# Designing a nanobody against an EFTu/EF1A C-terminal domain protein

A glycine, the one residue without a side chain, lies between a serine and an isoleucine on a strand of this binding site. The target is a translation elongation factor EFTu/EF1A C-terminal domain-containing protein from Flavobacteriales, and the binder is a nanobody. Every structure and outcome here is computed, and none is measured.

Target sequence: MLQSHFVALLTYVSEKNGGRKTPASSGYRPTLKFTYIDGEFSGVQHFIDTDLVFAGDTVSAEITLINTDNFKGKLYVGLDFEFFEGPILIGSGIITQIGKEFMLFQNEKR

Starting nanobody: QGQLVESGGGLVQPGGSLRLSCADAGSIDDILSMGWYRQAPGKERELVARIFAGIYINYADFVKGRFTISRDNAKSTLYLQMNSLKPEDTAMYYCAKRALTSRGTFEDYWGQGTRVTVSA

Backbone model:
């Protein structure tokens, strides 16, 4: 498992609005789409203050991206994103903190 | 769907203050975020301040503590208190919200804007 790249505040779509029917646990890896960044990505969610997250919950999580090559210089505190299971919107998040080492990596020229 | 109406713009001298208001006249929705954006002539629209999930406030770096965003849920109104205004703050200011639609997607809704001019 990779080290956490950033912390995000996540809000899960409620079940009545089409969100998950079962809770998520740490290790959950939905598809991510970031505002202003083209493409779909994978990011593992590790919940900070709880073992399980239910539809409709708001939770802080550490996020580890599976592939960081396309993110050089593009991630910042306040950037929002959405996450999906296939075509189904499961929730949204906003970056609240970026890891110091990942920030240095992101700012390197490649 | 979701109509946003801004007010409170105007002409002000450098160092002055304005309070912008954004009335949300639309239906009560599952609102993900609400915020203020601005566009100066010849520039792209940029974030000023945003409230995400009703609890996380995000300010653009240029704000530097001069502006404060808040929301009055009882009046369904978003505010931007702007202090220590500078000529560089001259722009059209837009209110925006992102809300969940019945189709299970988040959609953006924008107001028509209110003009702020900061000049001697």
């Amino acid at each position: 498992m990779l080290q956490s790249h950033f912390v995000a505040l996540l809000t899960y779509v409620s079940e009545k609005n089409g969100g998950r029917k079962t809770p998520a646990s740490s290790g959950y890896r939905p598809t991510l789409k970031f505002t202003y960044i083209d493409g779909e990505f994978s990011g593992v969610q590790h919940f900070i203050d709880t073992d399980l997250v239910f539809a409709g919950d708001t939770v802080s999580a550490e996020i580890t991206l599976i592939n960081t090559d396309n993110f050089k210089g593009k991630l910042y505190v306040g950037l929002d994103f959405e996450f999906f299971e296939g075509p189904i919107l499961i929730g949204s998040g906003i970056i609240t903190q970026i890891g110091k080492e990942f920030m240095l990596f992101q700012n390197e020229k490649r | 769907q979701g109509q946003l109406v801004e007010s409170g713009g105007g002409l002000v001298q450098p160092g002055g203050s304005l309070r912008l208001s954004c009335a949300d006249a639309g239906s009560i929705d599952d609102i993900l975020s609400m915020g203020w954006y601005r566009q100066a002539p010849g520039k792209e629209r940029e974030l000023v301040a945003r409230i995400f999930a009703g609890i996380y406030i995000n300010y653009a770096d240029f704000v530097k503590g001069r502006f404060t965003i808040s929301r009055d849920n009882a009046k369904s109104t978003l505010y931007l208190q702007m202090n220590s205004l500078k000529p560089e703050d001259t722009a059209m200011y837009y209110c925006a919200k992102r809300a969940l639609t019945s189709r299970g997607t988040f959609e953006d809704y924008w107001g028509q804007g209110t003009r702020v001019t900061v000049s001697a």

Numbering runs sequentially along each chain, following no antibody scheme. Each mutant is made from, and compared with, the template, meaning the best nanobody so far.

1. Phe52 in CDR2 rests on the target's Thr11, Ser92, Gly93 and Ile94. In which direction does Phe52Trp push predicted binding? Upward, and this mutant becomes the template. Tryptophan keeps those contacts and adds the target's Leu9 and Leu10, probably because its larger ring covers more of the surface left open around Gly93.

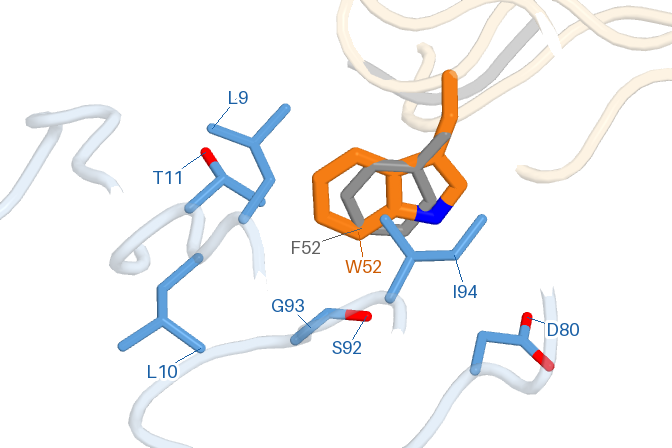
Phe52Trp, with the old side chain gray, the new one orange, and target residues including Leu9, Gly93 and Ile94 blue. Dashes in these pictures mark polar contacts in a single prediction; the text follows the consensus of the predictions, so the two can differ.

2. Ile55 in CDR2 touches the target's Leu9, while Phe106 in CDR3 lies against its Glu82, Leu89 and Ser92. Is Ile55Arg with Phe106Arg an upgrade? No, a predicted downgrade. Arg55 only grazes the target, and Arg106 forms salt bridges to its Asp80 and Glu82. Lost hydrophobic packing may outweigh these, though neither edit can yet be blamed.

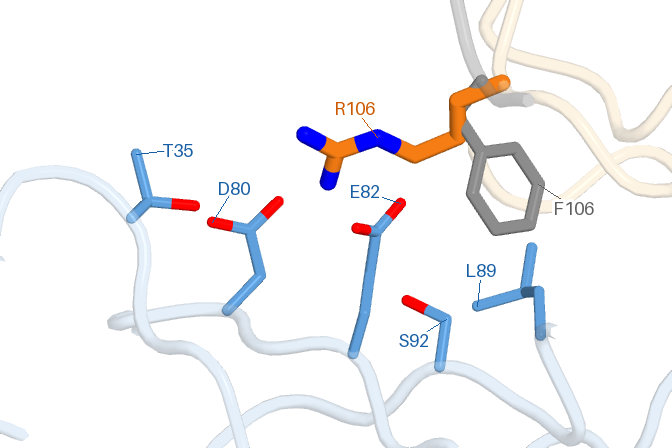
Phe106Arg beside target Asp80, Glu82, Leu89 and Ser92.

3. Is Phe106Arg alone worth making, given the ring's contacts with target Glu82, Leu89 and Ser92? Probably not; binding is predicted to fall. Arg106 again bridges both acids but leaves Leu89, and the binder's Arg98 switches from Glu82 to Asp80. With the binder's Arg50 also there, three arginines may be too many for two carboxylates.

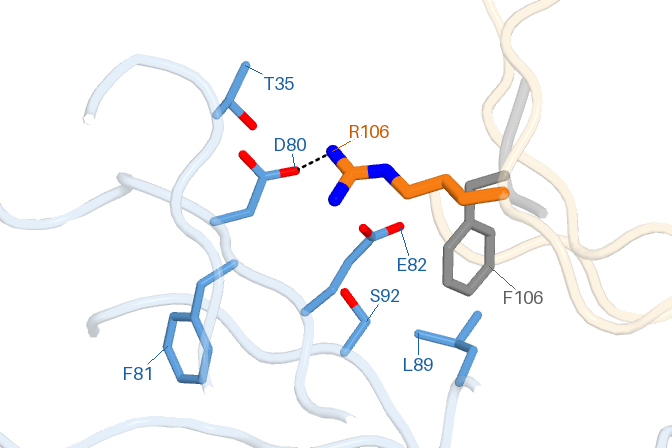
Phe106Arg with target Asp80, Phe81, Glu82 and Leu89.

4. Arg50 in CDR2 pairs with target Asp80 and hydrogen-bonds to the Gly78 backbone, while Gly104 in CDR3 skims target Leu89. Should Arg50Thr with Gly104Met be considered a gain-of-binding mutant? No, it is predicted to lose binding. Thr50 finds no lasting partner, and Met104 leans on target Asn17, which perhaps fails to repay the lost polar bonds.

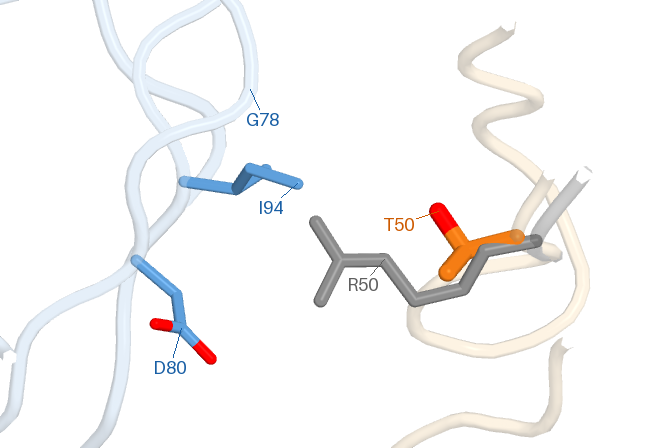
Arg50Thr near target Gly78, Asp80 and Ile94.

5. Trp52 spans the target's Leu9 to Thr11 and Ser92 to Ile94. In which direction does Trp52Thr push predicted binding? Steeply downward. The nanobody can no longer be placed reliably on the target, suggesting that a small side chain cannot replace the broad ring as an anchor.

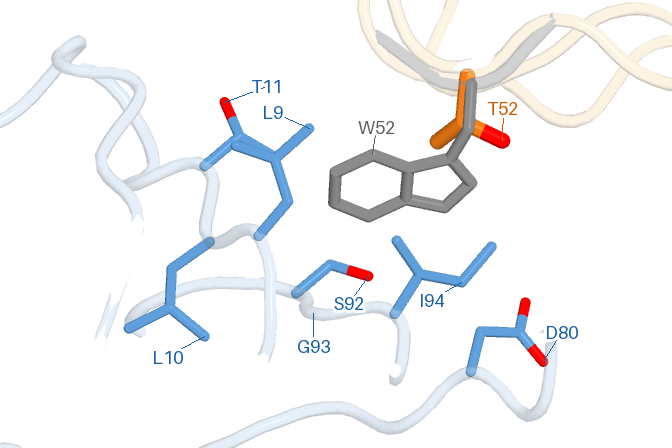
Trp52Thr laid onto the template's pose, near target Leu9, Thr11 and Gly93.

6. In CDR3, Arg98 forms a salt bridge to target Glu82, and Phe106 covers target Glu82, Leu89 and Ser92. Is Arg98Ser with Phe106Ile an upgrade? No, a large predicted downgrade. Ser98 holds nothing steadily, and Ile106 keeps Glu82 and Leu89 but misses Ser92. The lost charge pair and the reduced packing may both contribute.

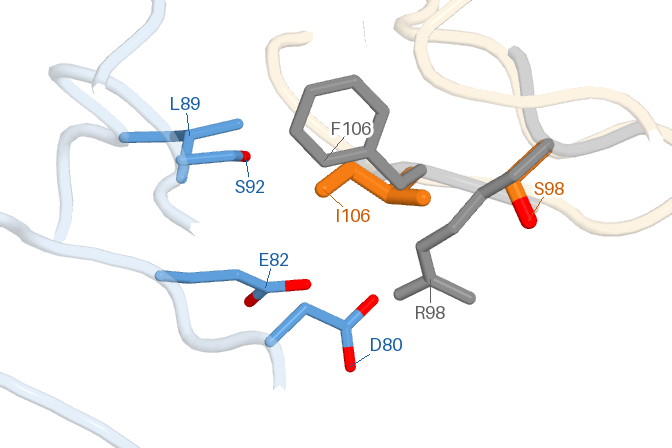
Arg98Ser and Phe106Ile facing target Asp80, Glu82, Leu89 and Ser92.

7. Ile55 sits against target Leu9, and Thr105 in CDR3 hardly reaches target Leu89. Is Ile55Ser with Thr105Trp worth making? Probably not; binding is predicted to fall sharply. No dependable binding arrangement emerges, so contacts cannot show whether the smaller residue, the bulkier one or both are responsible.

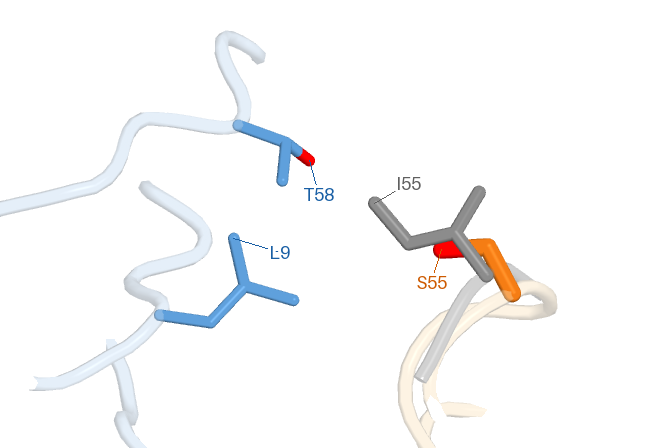
Ile55Ser with target Leu9 and Thr58.

8. Arg98 pairs with the target's Glu82. Should Arg98Lys be considered a gain-of-binding edit? No, predicted binding is about neutral, and the template keeps arginine. Lys98 only brushes target Asp80 and Glu82, so a positive charge near these acids may suffice without a firm salt bridge.

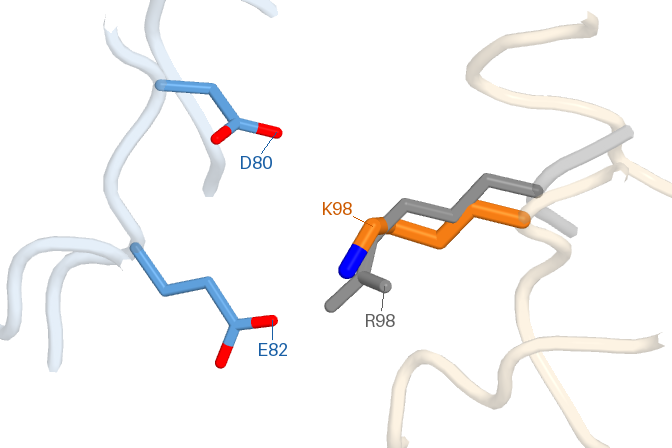
Arg98Lys opposite target Asp80 and Glu82.

9. Trp52 covers the patch around target Gly93, while Asn58 in CDR2 just meets target Gly78. In which direction do Trp52Met and Asn58Ser push predicted binding? Far downward. The modelled complex becomes uncertain. Methionine is hydrophobic but lacks a flat ring, a plausible cause, although the effect of Asn58Ser is not separated.

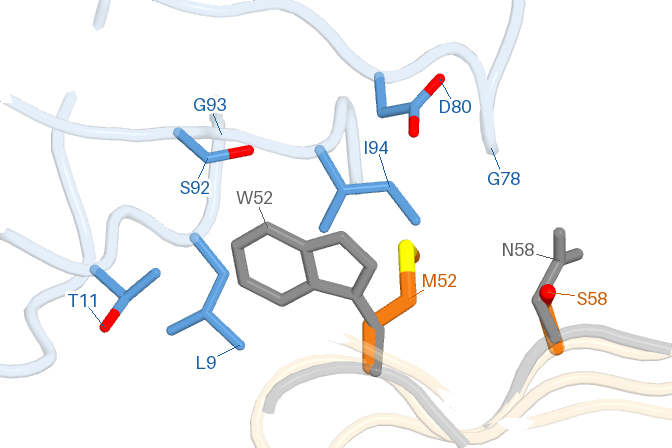
Trp52Met and Asn58Ser laid onto the template's pose, near target Gly78, Gly93 and Ile94.

10. Trp52 lies across the target strands bearing Leu9 and Gly93. Is Trp52Tyr an upgrade? No, more of a predicted sidegrade, so tryptophan stays. Tyr52 contacts target Leu9, Gly93 and Ile94, and hydrogen-bonds to the Ser92 side chain and the backbones of Ser92 and Gly93. The binder's Leu32 also reaches target Thr11. These gains seem to offset the smaller ring.

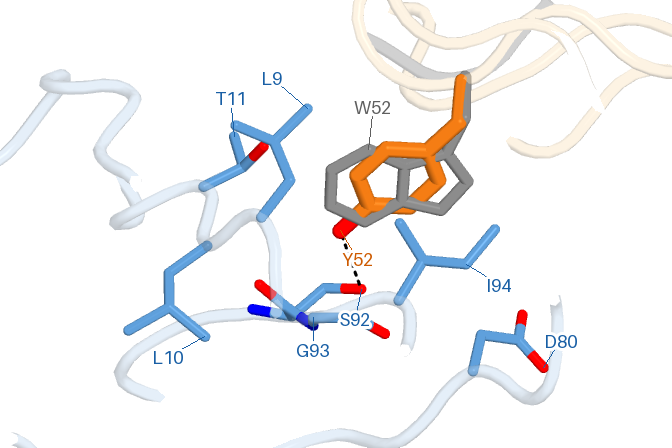
Trp52Tyr among target Leu9, Ser92, Gly93 and Ile94.

11. Tyr56 in CDR2 rests on target Ile94 and Thr96, and Leu100 in CDR3 on target Asn17. Is Tyr56Phe with Leu100Val worth making? Not for binding; little change is expected, and the template stands. Both positions keep their partners, Val100 adds target Val13, and the binder's Gly104 gains a backbone hydrogen bond to Asn17. The tyrosine hydroxyl appears dispensable.

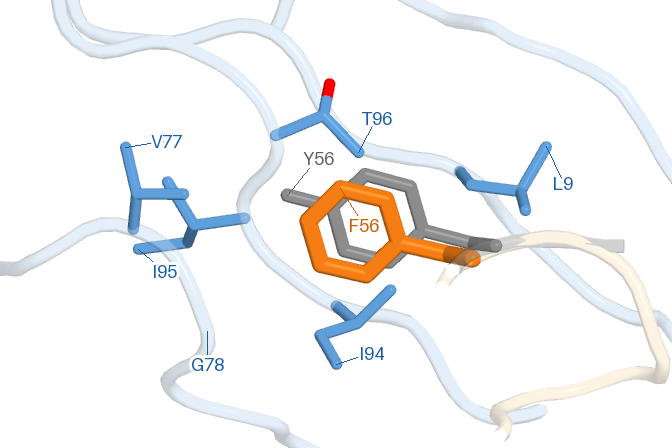
Tyr56Phe beside target Ile94 and Thr96.

12. Trp52 sits over target Gly93 and its neighbours, and Phe106 over target Glu82, Leu89 and Ser92. Should Trp52Asn with Phe106Asn be considered a gain-of-binding mutant? No, it is predicted to lose heavily. With both rings gone, no trustworthy placement is found. The earlier Trp52Thr result suggests that losing tryptophan could be enough to explain this.

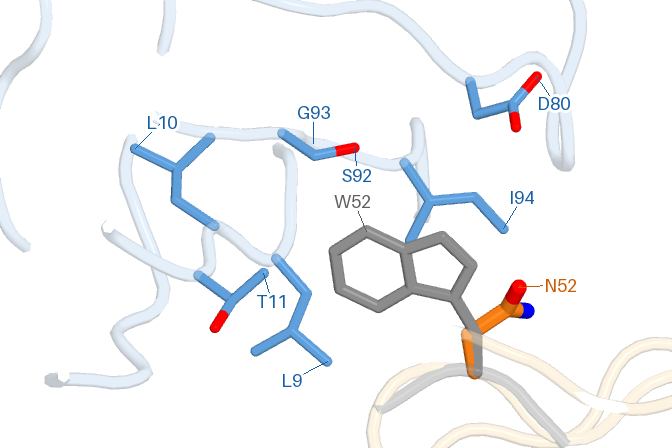
Trp52Asn laid onto the template's pose, near target Leu9, Ser92 and Gly93.

13. Trp52 and Tyr56 share target Ile94, the first also covering Gly93 and the second Thr96. In which direction do Trp52Arg and Tyr56Trp push predicted binding? Sharply downward. The complex is too uncertain to read contacts from. Arginine probably suits the ring's patch poorly, though added bulk at 56 could also hurt.

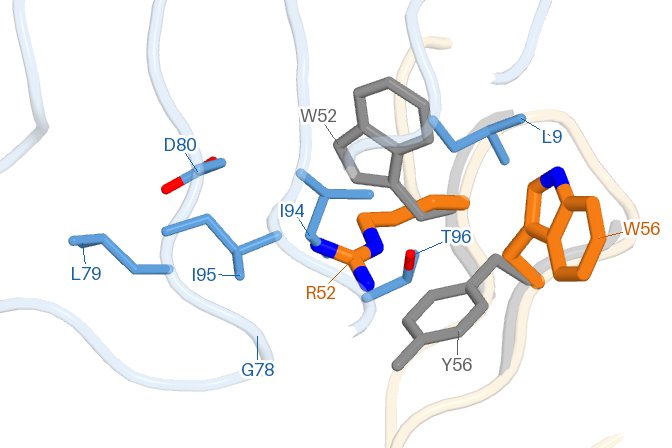
Trp52Arg and Tyr56Trp laid onto the template's pose, near target Leu9, Ile94 and Thr96.

14. Arg50 holds target Asp80 and the Gly78 backbone, while Phe106 meets target Glu82, Leu89 and Ser92. Is Arg50Gln with Phe106Asn an upgrade? Yes, a predicted upgrade, and both edits enter the template. Gln50 makes only glancing contact, Asn106 hydrogen-bonds to Glu82 and Ser92, and the binder's Arg98 picks up Asp80. The polar groups may now be better matched, but the credit belongs to the pair.

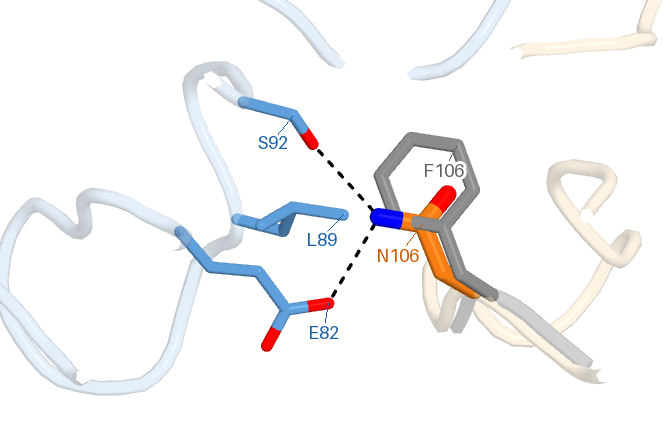
Phe106Asn with target Glu82, Leu89 and Ser92.

15. Ile55 still leans on the target's Leu9. Is Ile55Arg worth making by itself? Probably not; binding is predicted to fall. Arg55 lies against target Leu9 and Thr58 but finds no salt bridge. A compact hydrophobic side chain likely suits that leucine better than a flexible one with an unpaired charge.

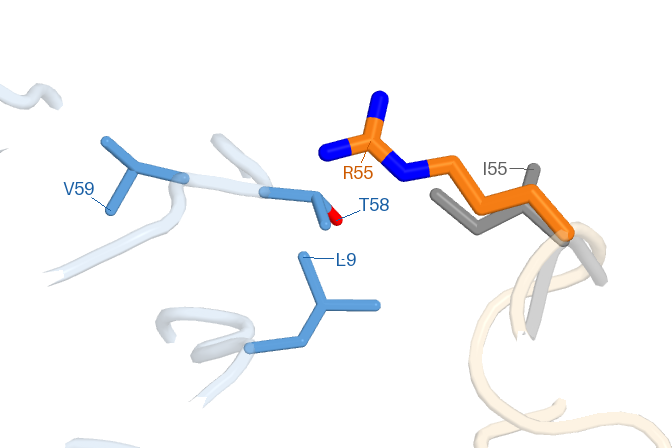
Ile55Arg near target Leu9, Thr58 and Val59.

16. Leu100 now touches target Val13 and Asn17, and Asn106 bonds to target Glu82 and Ser92. Should Leu100Phe with Asn106Arg be considered a gain-of-binding mutant? Yes, it gains predicted binding and becomes the template. Phe100 spreads over target Thr11, Val13, Leu89, Gly91 and Ser92, while Arg106 bridges Asp80 and Glu82 and hydrogen-bonds to Ser92. In CDR1, Asp29 gains a salt bridge to target Lys16, and Asp30 gains hydrogen bonds to target Ser14. Arginine may fit at 106 now because Arg50 no longer competes for Asp80.

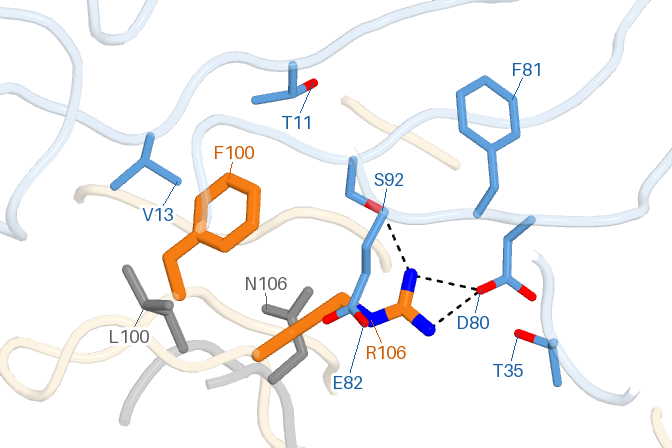
Leu100Phe and Asn106Arg with target Thr11, Val13, Asp80, Glu82 and Ser92.

17. Arg106 engages the target's Asp80, Glu82 and Ser92. In which direction does Arg106Phe push predicted binding? Far downward. Phe106 contacts target Val13, Glu82, Leu89 and Ser92 but cannot form salt bridges, and CDR1 loses its links to target Ser14 and Lys16. The preference seen in mutant 3 has reversed, so the better residue here apparently depends on positions 50, 100 or both.

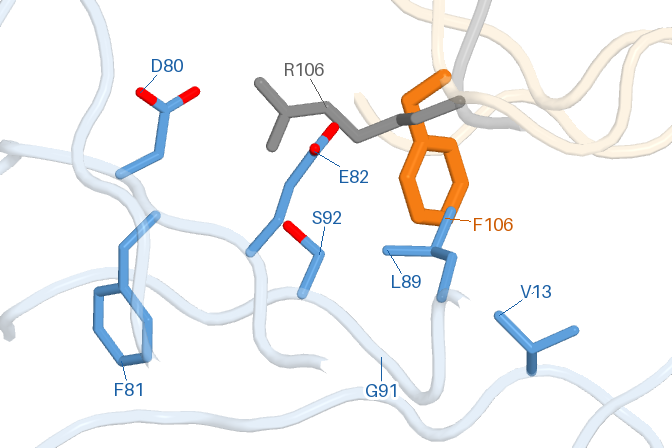
Arg106Phe among target Val13, Asp80, Glu82 and Leu89.

18. Asp30 hydrogen-bonds to target Ser14 and Asn17, and Gly104 grazes target Asn17 and Leu89. Is Asp30Glu with Gly104Ala an upgrade? No, more of a predicted sidegrade, and neither edit is kept. Glu30 preserves the bonds and adds packing against Ser14, while Ala104 remains marginal. Both edits probably leave the chemistry too similar to matter.

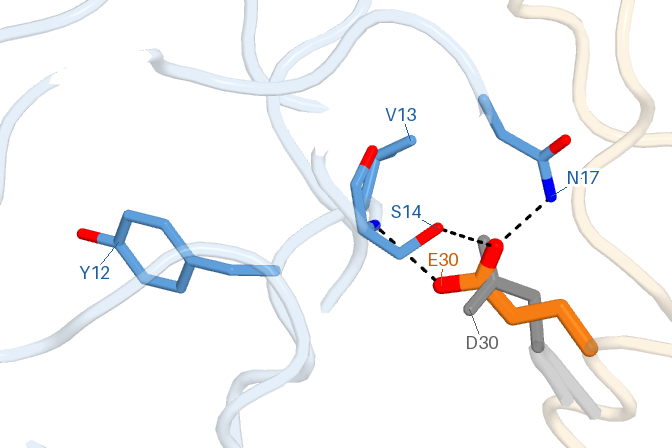
Asp30Glu beside target Ser14 and Asn17.

The best design is mutant 16, which carries Arg50Gln, Phe52Trp, Leu100Phe and Phe106Arg relative to the start. It is predicted to bind far better than the starting nanobody, and its interface is modelled with confidence.

Final nanobody: QGQLVESGGGLVQPGGSLRLSCADAGSIDDILSMGWYRQAPGKERELVAQIWAGIYINYADFVKGRFTISRDNAKSTLYLQMNSLKPEDTAMYYCAKRAFTSRGTREDYWGQGTRVTVSA

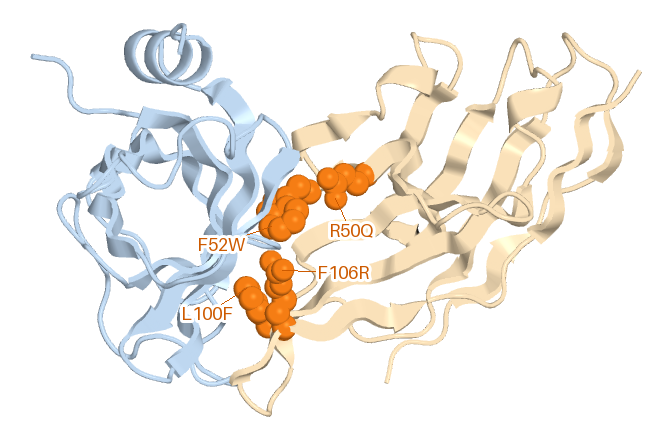
The whole final complex, with the target pale blue, the binder pale orange and the side chains that differ from the start as orange spheres.

The predictions favor an aromatic anchor at binder position 52, over the target's Leu9, Gly93 and Ile94: tryptophan beats phenylalanine, and tyrosine does about as well as tryptophan. Beside it, they favor isoleucine at 55 against target Leu9, and accept tyrosine or phenylalanine at 56 against target Ile94 and Thr96.

For the target's Asp80 and Glu82, they favor positive side chains at binder positions 98 and 106, with Arg106 preferred when accompanied by neutral Gln50 and broadly packing Phe100. Acidic residues at 29 and 30 complete the modelled interface along the target loop bearing Ser14, Lys16 and Asn17.

They argue against a nonaromatic residue at 52, arginine at 55, and adding Arg106 while Arg50 and Arg98 already occupy the two acids. Removing the charge at 98 also looks risky, although it appears only alongside another edit.